Redesigning an antibody Fv against the thioesterase YigI

The target was the medium/long-chain acyl-CoA thioesterase YigI from Hyphomicrobiaceae: MSNLTPDQERIVQRISNSFVRQAFVNTIGAELGDVDRGLVDIHLPRNRSLDQQYGFVHGGVLTALADAAAGYAALTVSSADKGVLTTELKVNFLRPASGDKLLAKGRVLKPGRTLSICTGDVFDIQDGVEKHVLTSLVTMMHVDGQTD

The starting antibody Fv was: VH: EVQLQESGPSLVKPSQTLSLTCSVTGDSITYNRWSWIRKFPGNKLEYMGYIRSDGKARYHPSLKSRISITRDTSKNQYYLQLNSVTTEDTATYYCARSRYIYWGQGTSVTVSS VL: DIVLTQSPATLSVTPGDSVSLSCRASQSVSGYLHWYQQKSHESPRLLIKYATRRLSGIPSRFSGSGSGTDFTLSINSVETEDFGMYFCQQNLSFPYTFGGGTKLEIK

Folding the sequences together gives this model.
């Protein structure tokens, strides 16, 4: 039998419902991973159509994954009547990405009433090795009138 | 509470098609990934494949030529079809939601003449 | 395919004992290793996700450790309700695979 509480299941359903409706992440082939309060992972299997000209995954794709994961993490701590929008995103690219898939880890660092501070970290998985390719600090604003 | 329940025949003859249904309550099958997993005699587990929230499926390579996973969103059900079965397909079949917190109770299928 | 080898195959214990179950991967799974319990006539239950993260509601006597290719599920002070099968599972590389299981039984 499942060990989820009703609150934990409500969070999972909320994030899953929102993810299905986000056209961009679905267009690139991303898949929702782990979901807990303040934590959302996104997986992206290797998709060569998203490469830059030297055969590495485009930096814009890495950035978008970090932003999406952080945003969804913030949504897990947002009241039911609010959505989230990114107001600030700072990234550092650490290594190029050319592996079998990407894993974006979104985490809430500091929840707030109006703003939440989150991290978005992207890892490239190659031959079973997880390499950190992007780190970011993301400010998410909790906004009225957006429900998922 | 999310619940999954497998249904279908318990006995299938060799060379026929095994068809199973997973009925889901407490969640919409359009929101998560939905999997089929089987357990052989001797406690060996095999991940057969999954269907995505957008309806696209991914299959274990060894089954790819004879497996199909589909869904009916109006019934909130998803399905396993396994063609050309042999006695080696005798197993308990489970449906499961992604992150594998929720599993069905399993349905035992015997393939035999 | 990534092969997961669990040992021992059977572990006989007395309630109150502390035990460790091993899962070894044929290549690195980068922490994408999960532990399940399956009792007789029940579905698998996820205990530990991503090698070390215990699910809410799982007793604190269960813990996971390891990375790369070598992983351990530890049960501190086994209770009678803990008997059953334990499986590891990887979901780094498709096809996803399970270990052969460890049976935890009463001595």
């Amino acid at each position: 039998m499942s060990n989820l509480t009703p609150d934990q299941e409500r969070i999972v359903q909320r994030i899953s419902n929102s993810f299905v409706r986000q056209a961009f992440v679905n267009t690139i082939g991303a898949e929702l991973g782990d979901v807990d309060r303040g934590l959302v992972d996104i997986h992206l299997p290797r998709n060569r159509s998203l490469d830059q000209q030297y055969g590495f995954v485009h930096g814009g794709v890495l950035t978008a994954l970090a932003d999406a994961a952080a945003g969804y993490a913030a949504l897990t701590v947002s009241s039911a009547d609010k959505g989230v929008l990114t107001t600030e995103l700072k990234v550092n690219f650490l290594r190029p990405a050319s592996g079998d898939k990407l894993l974006a880890k979104g985490r809430v660092l500091k929840p707030g009433r109006t703003l939440s501070i989150c991290t978005g970290d992207v890892f490239d998985i190659q031959d079973g090795v997880e390499k950190h390719v992007l780190t970011s600090l993301v400010t998410m604003m909790h906004v009225d009138g957006q429900t998922d | 509470e999310v619940q999954l329940q497998e249904s279908g025949p318990s006995l299938v003859k060799p060379s026929q098609t095994l068809s199973l249904t997973c009925s889901v309550t407490g969640d919409s099958i359009t929101y998560n990934r939905w999997s089929w997993i089987r357990k052989f005699p001797g406690n060996k587990l095999e991940y057969m494949g999954y269907i995505r929230s957008d309806g696209k499926a991914r299959y274990h390579p060894s089954l790819k030529s004879r497996i199909s996973i589909t869904r009916d969103t109006s019934k909130n059900q998803y399905y396993l079809q396994l063609n050309s079965v042999t006695t080696e397909d005798t197993a308990t079949y489970y449906c499961a939601r992604s992150r594998y917190i929720y599993w069905g109770q399993g349905t035992s299928v015997t393939v035999s003449s | 395919d990534i092969v997961l080898t669990q040992s021992p195959a059977t572990l006989s214990v007395t309630p109150g004992d502390s035990v460790s179950l091993s899962c070894r991967a044929s290549q690195s799974v980068s922490g994408y290793l999960h532990w399940y319990q399956q009792k007789s006539h029940e579905s698998p239950r996820l205990l530990i996700k991503y090698a070390t993260r215990r699910l809410s509601g799982i007793p604190s006597r269960f813990s996971g450790s390891g990375s790369g290719t070598d992983f351990t599920l530890s049960i501190n002070s086994v209770e009678t309700e803990d008997f059953g099968m334990y499986f590891c599972q990887q979901n780094l590389s498709f096809p996803y695979t399970f270990g052969g299981g460890t049976k935890l039984e009463i001595k």

In the starting model, the heavy chain lay against the target's N-terminal segment, the helix carrying Glu9 and Gln13, and the strand residue Glu31. The light chain met the target's acidic Asp34 and Asp36, a surface formed by His43, Leu103 and Ile125, and the loop around Gly128. All structures and binding outcomes described here came from prediction, and none was measured.

Residues are numbered sequentially along each chain, without an antibody numbering scheme. Binder residues are marked heavy or light, and all others belong to the target. Each step altered the parent sequence, meaning the best design up to that point.

1. Heavy Y50E and R52I replaced partners of the target's Glu31, which had hydrogen bonded to the tyrosine and formed a salt bridge with the arginine. Computed binding went down, and the parent sequence was kept. No reliable pose emerged. Removing a positive charge and adding a negative one beside Glu31 probably turned attraction into repulsion.

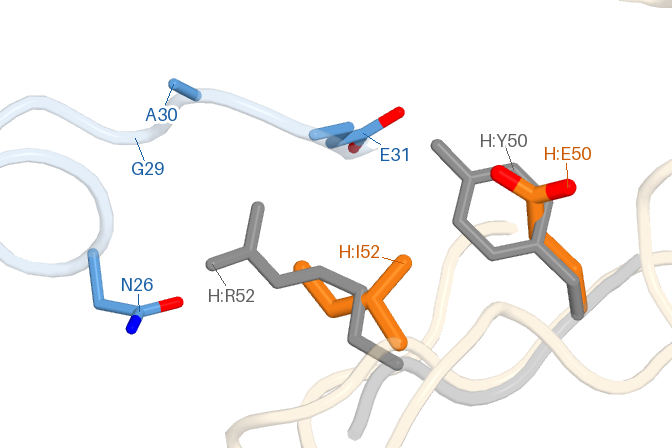
Heavy R52I and Y50E are overlaid on the parent pose, with old side chains gray, new ones orange, and target residues including Ala30 and Glu31 blue. Each close-up shows one of several predicted models, with close polar atoms joined by dashes; the discussion ignores those that don't recur across predictions.

2. Heavy Y102W was combined with light S30A and Y32L. Heavy Tyr102 had packed against Ser2 and Leu4 and hydrogen bonded to Glu9, while light Ser30 lay against Glu130 and light Tyr32 against His43 and Leu103. The result was a large predicted loss, and the substitutions were dropped. The variant could not be placed with confidence, perhaps because aromatic packing had been disturbed in both chains.

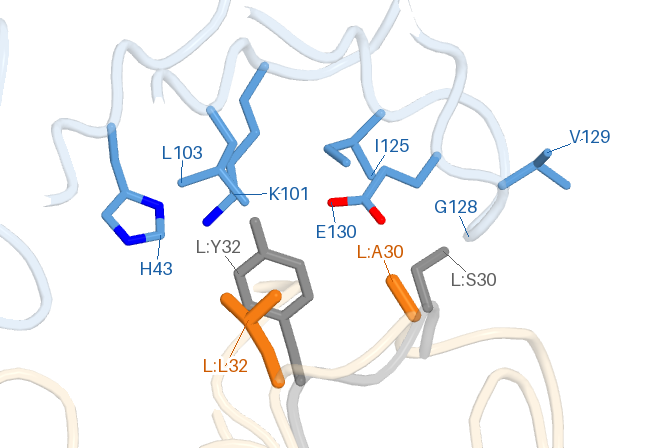
Light Y32L and S30A are overlaid on the parent pose near target His43, Leu103 and Glu130.

3. Heavy I29V and R33K came with light V29I. Of the old residues, only heavy Arg33 had a steady contact, a salt bridge to Glu31. Computed binding went up, and this variant became the parent sequence. Heavy Lys33 kept the bridge and also packed against Glu31, light Ile29 grazed Gly128, and heavy Val29 stayed clear of the target. Elsewhere, heavy Ile101 gained contact with Asn3, and heavy Tyr50 lost its hydrogen bond to Glu31. Lysine may have fitted the glutamate better, although its effect was not isolated.

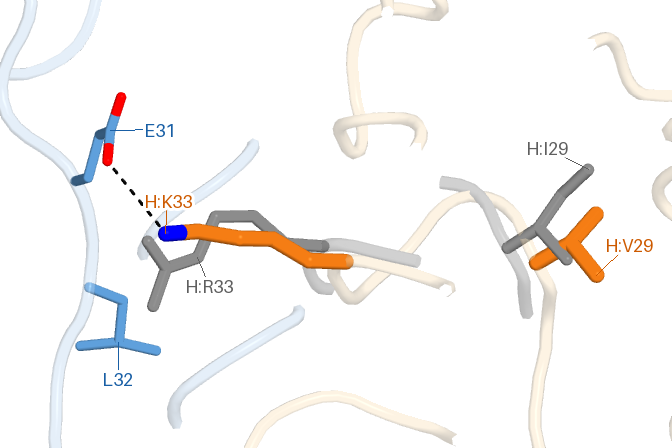
Heavy R33K and I29V are shown with target Glu31 and Leu32.

4. The next substitutions were heavy D27L and I101D and light S30N. Heavy Asp27 had rested on Gln13, near the like charge of Glu9, heavy Ile101 had covered Ser2 through Leu4, and light Ser30 had hydrogen bonded to Glu130. The variant was expected to be a much weaker binder and was set aside. It adopted a different pose, with heavy Leu27 brushing Lys101, heavy Asp101 free of steady contact and light Asn30 against Val20. Any relief of repulsion at Glu9 was apparently outweighed.

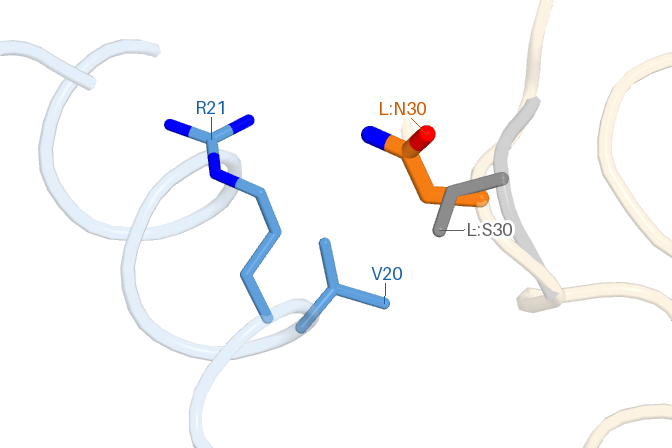
Light S30N is shown near target Val20 and Arg21, with the parent overlaid on the variant's pose.

5. Heavy Y31H and R99H accompanied light S30R. Heavy Tyr31 had lain against Ser16 and Asn17, heavy Arg99 had hydrogen bonded to the Gly33 backbone, and light Ser30 to Glu130. Computed binding fell sharply, so the parent sequence stood. The prediction gave no dependable pose. Histidine may have lacked the reach of the residues it replaced, but the three effects could not be separated.

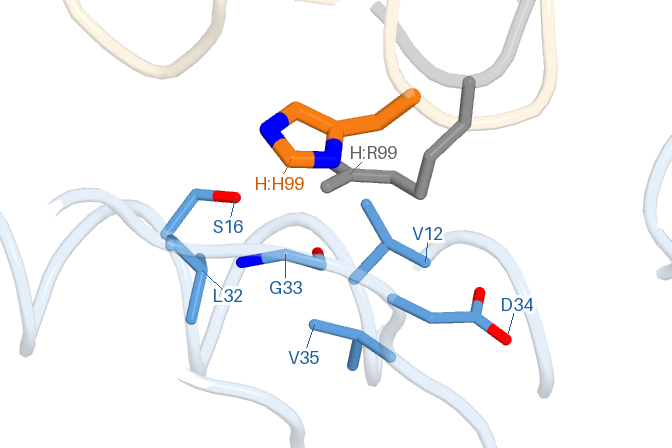
Heavy R99H is overlaid on the parent pose near target Leu32, Gly33 and Asp34.

6. Heavy R97K altered the arginine that bridged to Glu9, and light S30N altered the serine bonded to Glu130. A large predicted loss followed, and neither was kept. The complex had no well-defined arrangement. Lysine preserves charge but lacks arginine's length and flat hydrogen-bonding group, which may have mattered. The asparagine, also present in step 4, could equally have been responsible.

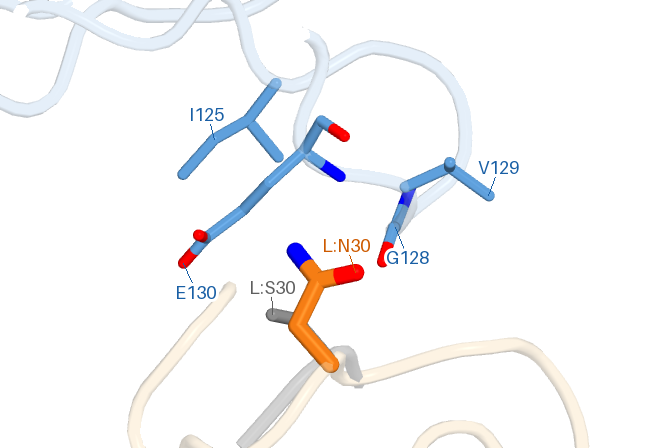
Light S30N is overlaid on the parent pose beside target Gly128 and Glu130.

7. Heavy R99F was made with light Y32L and L92Y. Heavy Arg99 had bonded to the Gly33 backbone, and light Tyr32 had covered His43 and Leu103. Light Leu92 had packed against Ile125 and Gly128, with its backbone bonded to Lys101. Computed binding went far down, and the variant was discarded. In a different pose, heavy Phe99 lay on Glu31, light Leu32 skimmed Ser16, Asn17 and Val20, and light Tyr92 just reached Gln13. The altered light chain probably no longer fitted its former surface.

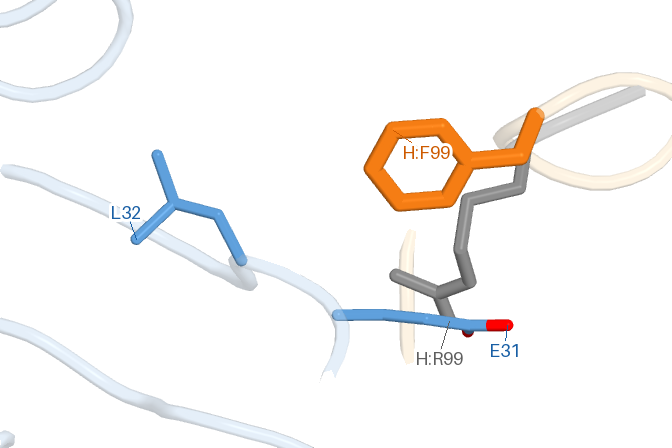
Heavy R99F is shown with target Glu31 and Leu32, with the parent overlaid on the variant's pose.

8. Light I29T, K49D and L92T replaced, respectively, a marginal contact with Gly128, salt bridges to Asp34 and Asp36, and packing against Ile125 and Gly128. This design was expected to bind much more weakly and went no further. No trustworthy pose was found. An aspartate facing an acidic patch was a likely cause, and the smaller, more polar threonines may also have cost packing.

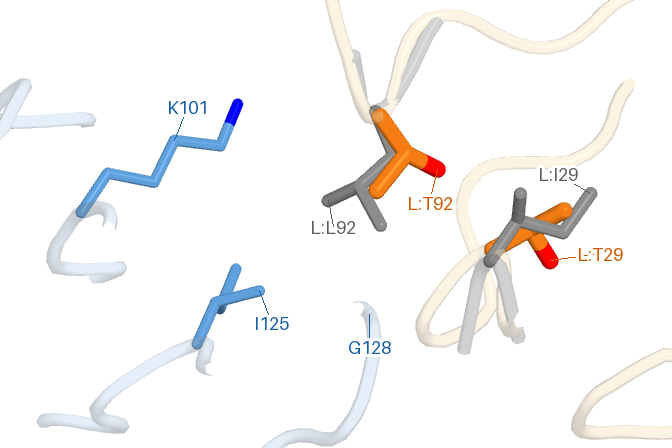
Light L92T and I29T are overlaid on the parent pose near target Lys101, Ile125 and Gly128.

9. Heavy Y31W was joined by light K49L and R53N. The tyrosine had contacted Ser16 and Asn17, the lysine had paired with Asp34 and Asp36, and the arginine with Asp34. The predicted loss was large, leaving the parent sequence in place. The variant had no convincing placement, plausibly because the acidic patch had lost its positive partners, though the bulky tryptophan may have contributed.

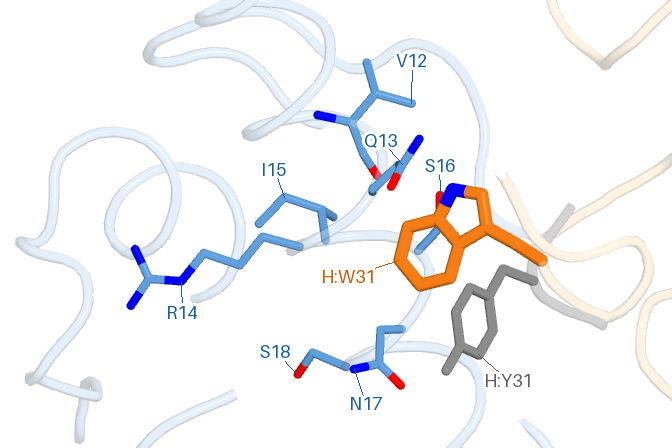
Heavy Y31W is overlaid on the parent pose beside target Gln13, Ser16 and Asn17.

10. Heavy I101P changed the residue covering Ser2 through Leu4, and light R54S changed one without a steady contact. Computed binding was essentially unchanged, and the parent sequence was retained. Neither new residue engaged the target. Heavy Tyr102 also lost its hydrogen bond to Glu9, and light Tyr32 its contact with Leu103, suggesting that these interactions and the isoleucine's packing contributed little.

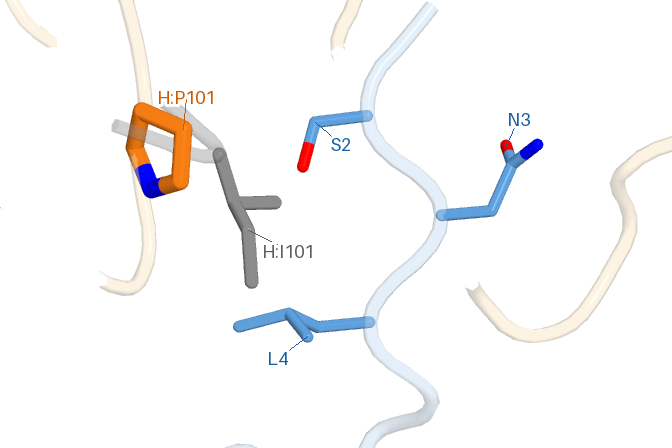
Heavy I101P is shown with target Ser2, Asn3 and Leu4.

11. Heavy D27Y and I101V replaced the aspartate near Glu9 and Gln13 and the isoleucine on the target's N-terminus. Computed binding dropped steeply, and both were abandoned. No pose could be assigned with confidence. Since heavy position 101 had tolerated proline, suspicion fell on the tyrosine, which may have crowded the helix or reshaped its own loop.

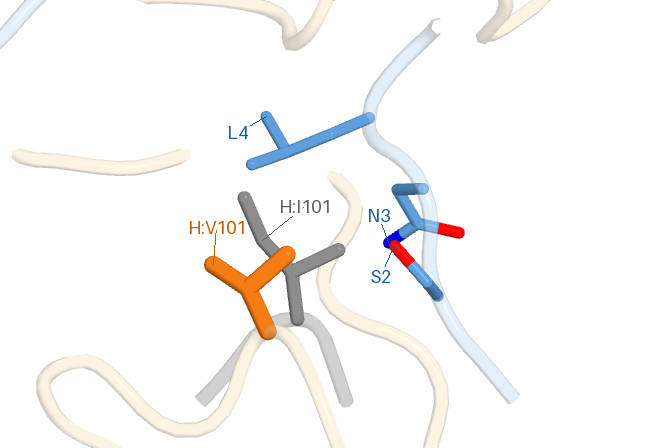
Heavy I101V is shown beside target Ser2, Asn3 and Leu4.

12. Heavy T30I and I101A replaced a threonine that grazed Val20 and the same isoleucine over Ser2 through Leu4. The pair gave a predicted gain and entered the parent sequence. Heavy Ile30 still only grazed Val20, heavy Ala101 contacted just Leu4, and heavy Tyr102 lost its hydrogen bond to Glu9. These contacts did not explain the improvement.

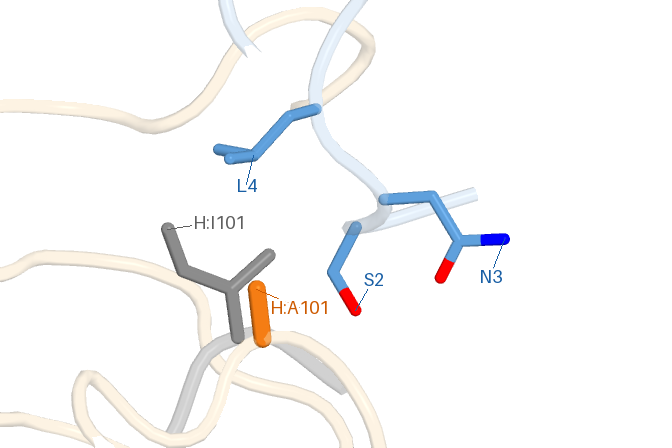
Heavy I101A is shown with target Ser2, Asn3 and Leu4.

13. Light Y32H and L92N changed the tyrosine on His43 and Leu103 and the leucine on Lys101, Ile125 and Gly128. The variant was expected to be a weaker binder and was not adopted. Light His32 hydrogen bonded to Glu130, and light Asn92 retained the backbone bond to Lys101, but the packing at both positions disappeared. A new polar contact apparently could not compensate for uncovering this partly hydrophobic surface.

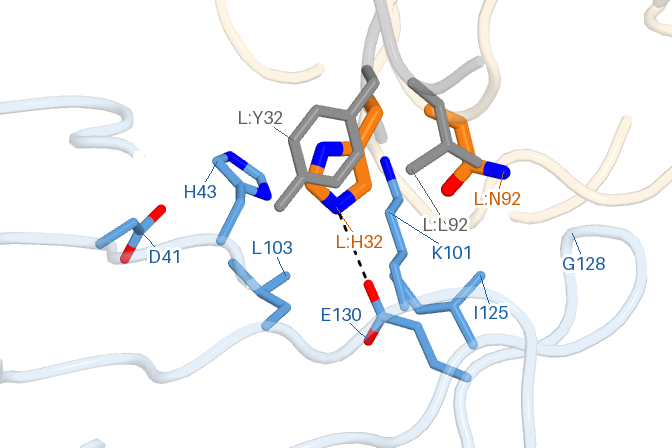
Light L92N and Y32H are shown with target His43, Lys101, Leu103, Ile125 and Glu130.

14. Heavy G26Q was combined with light Q27K and Y32V. The backbone of heavy Gly26 had bonded to Gln13, light Gln27 had brushed Asp127 and Gly128, and light Tyr32 had rested on His43 and Leu103. A large predicted loss ruled the set out. The antibody sat differently, with light Val32 on Val20 and neither of the other new residues in steady contact. Losing the aromatic ring or glycine's backbone freedom could have been the cause.

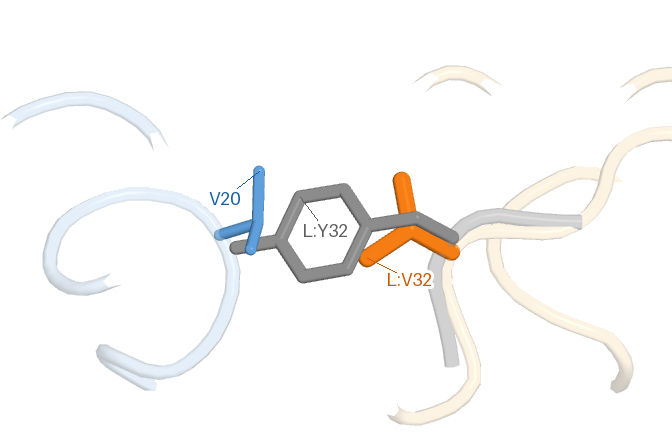
Light Y32V is shown beside target Val20, with the parent overlaid on the variant's pose.

15. Heavy S53Y and A57T replaced a serine that just reached Val20 and an alanine with no steady contact. Computed binding rose, and both were carried forward. The pose shifted, and heavy Tyr53 packed along Arg46, Asn47, Arg48 and Asp51, hydrogen bonding to Arg46 and Asp51. Light Tyr32 exchanged Leu103 for Ile125 and gained a hydrogen bond to His43. Heavy Thr57 stayed off the target, so the new ring and hydroxyl at heavy position 53 were the likelier explanation, though tyrosine was not tested alone.

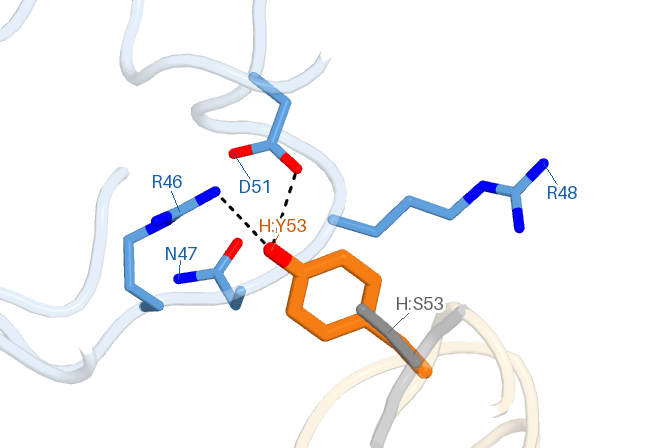
Heavy S53Y is shown with target Arg46, Asn47, Arg48 and Asp51, with the parent overlaid on the variant's pose.

16. Heavy Y31L, N32F and R99N were made together. In the parent's current pose, heavy Tyr31 lay against Arg48, heavy Asn32 skimmed Asn47, and heavy Arg99 contacted Pro45 and bonded to the Gly29 backbone. The variant was expected to be a stronger binder and became the parent sequence. After a further shift, heavy Leu31 packed against Arg48 and formed a hydrogen bond with it between main chains. Heavy Phe32 rested on Asn47, and heavy Asn99 lightly touched Glu31. A closer fit around Asn47 and Arg48 probably helped. The earlier losses involving heavy positions 31 and 99 had come with other side chains and a different parent pose.

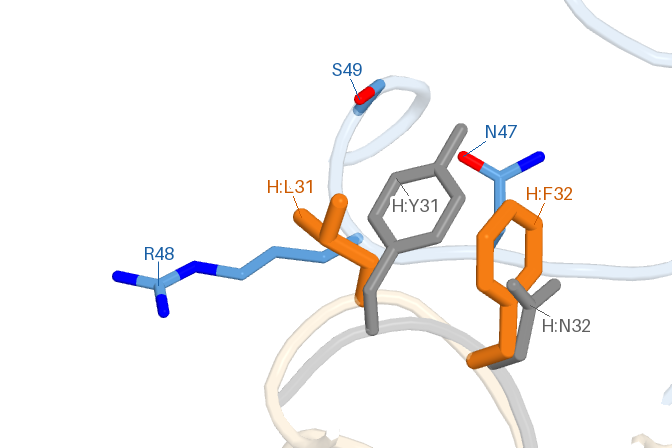
Heavy Y31L and N32F are shown with target Asn47, Arg48 and Ser49.

17. Heavy R52H replaced an arginine near the like charge of Arg46, and light R53N replaced one that bonded to Ser16 and lay across Leu32 and Gly33. Computed binding went down greatly, and the parent sequence was kept. Heavy His52 made no steady contact. Light Asn53 packed against Leu32 and bonded to its backbone but no longer reached Ser16 or Gly33. Its shorter reach may have outweighed any relief of repulsion at Arg46, although the histidine could also have been costly.

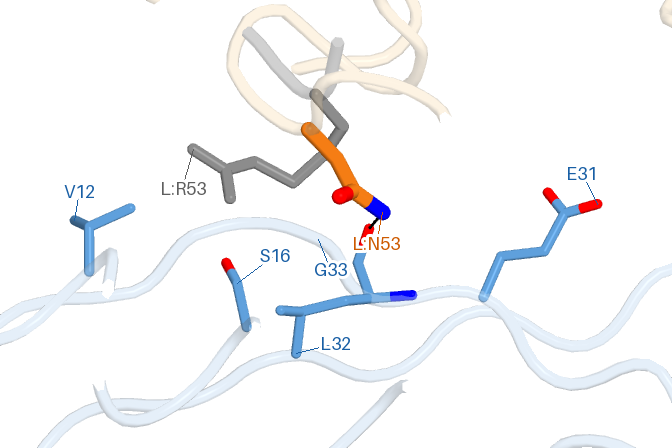
Light R53N is shown with target Ser16, Leu32 and Gly33.

The best design came from step 16 and was expected to be a much stronger binder than the starting Fv. It carried heavy I29V, T30I, Y31L, N32F, R33K, S53Y, A57T, R99N and I101A, together with light V29I, and its interface was predicted with confidence.

Its sequence was: VH: EVQLQESGPSLVKPSQTLSLTCSVTGDSVILFKWSWIRKFPGNKLEYMGYIRYDGKTRYHPSLKSRISITRDTSKNQYYLQLNSVTTEDTATYYCARSNYAYWGQGTSVTVSS VL: DIVLTQSPATLSVTPGDSVSLSCRASQSISGYLHWYQQKSHESPRLLIKYATRRLSGIPSRFSGSGSGTDFTLSINSVETEDFGMYFCQQNLSFPYTFGGGTKLEIK

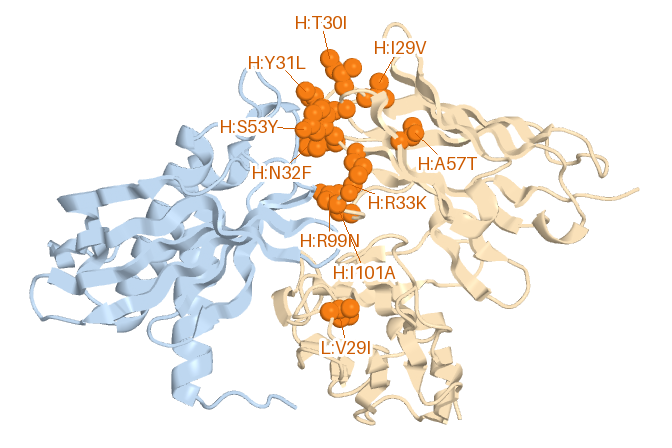
The whole final complex is shown with the target pale blue, the binder pale orange and the side chains that differ from the start as orange spheres.

For this target, the predictions favored covering the stretch from Arg46 to Asp51 with the heavy chain. Tyrosine at heavy position 53 supplied both packing and hydrogen bonds, supported by leucine at heavy 31 and phenylalanine at heavy 32. They also favored keeping light Tyr32 over His43, Lys101 and Ile125, and hydrophobic light Leu92 against Gly128, where the backbone of its loop bonded to Lys101, Asp127 and Gly128.

The target's acidic residues were best met by positive charges and tyrosine hydroxyls. In the final model, heavy Lys33 and light Tyr96 engaged Asp100, heavy Arg58 paired with Asp127, and light Lys49 and Tyr50 engaged Glu31. The long side chain of light Arg53 reached Ser16. Several of these residues had changed partners as the pose moved, so each preference applied to a particular placement.

The predictions argued against putting acids opposite the target's acids, shrinking light Tyr32, making light position 92 polar, or removing the basic side chains at light 49, light 53 and heavy 52. Variants with large hydrophobic residues at heavy 27, or any replacement of light Ser30, also fared poorly. Because every step combined substitutions, these preferences for individual positions remained inferences.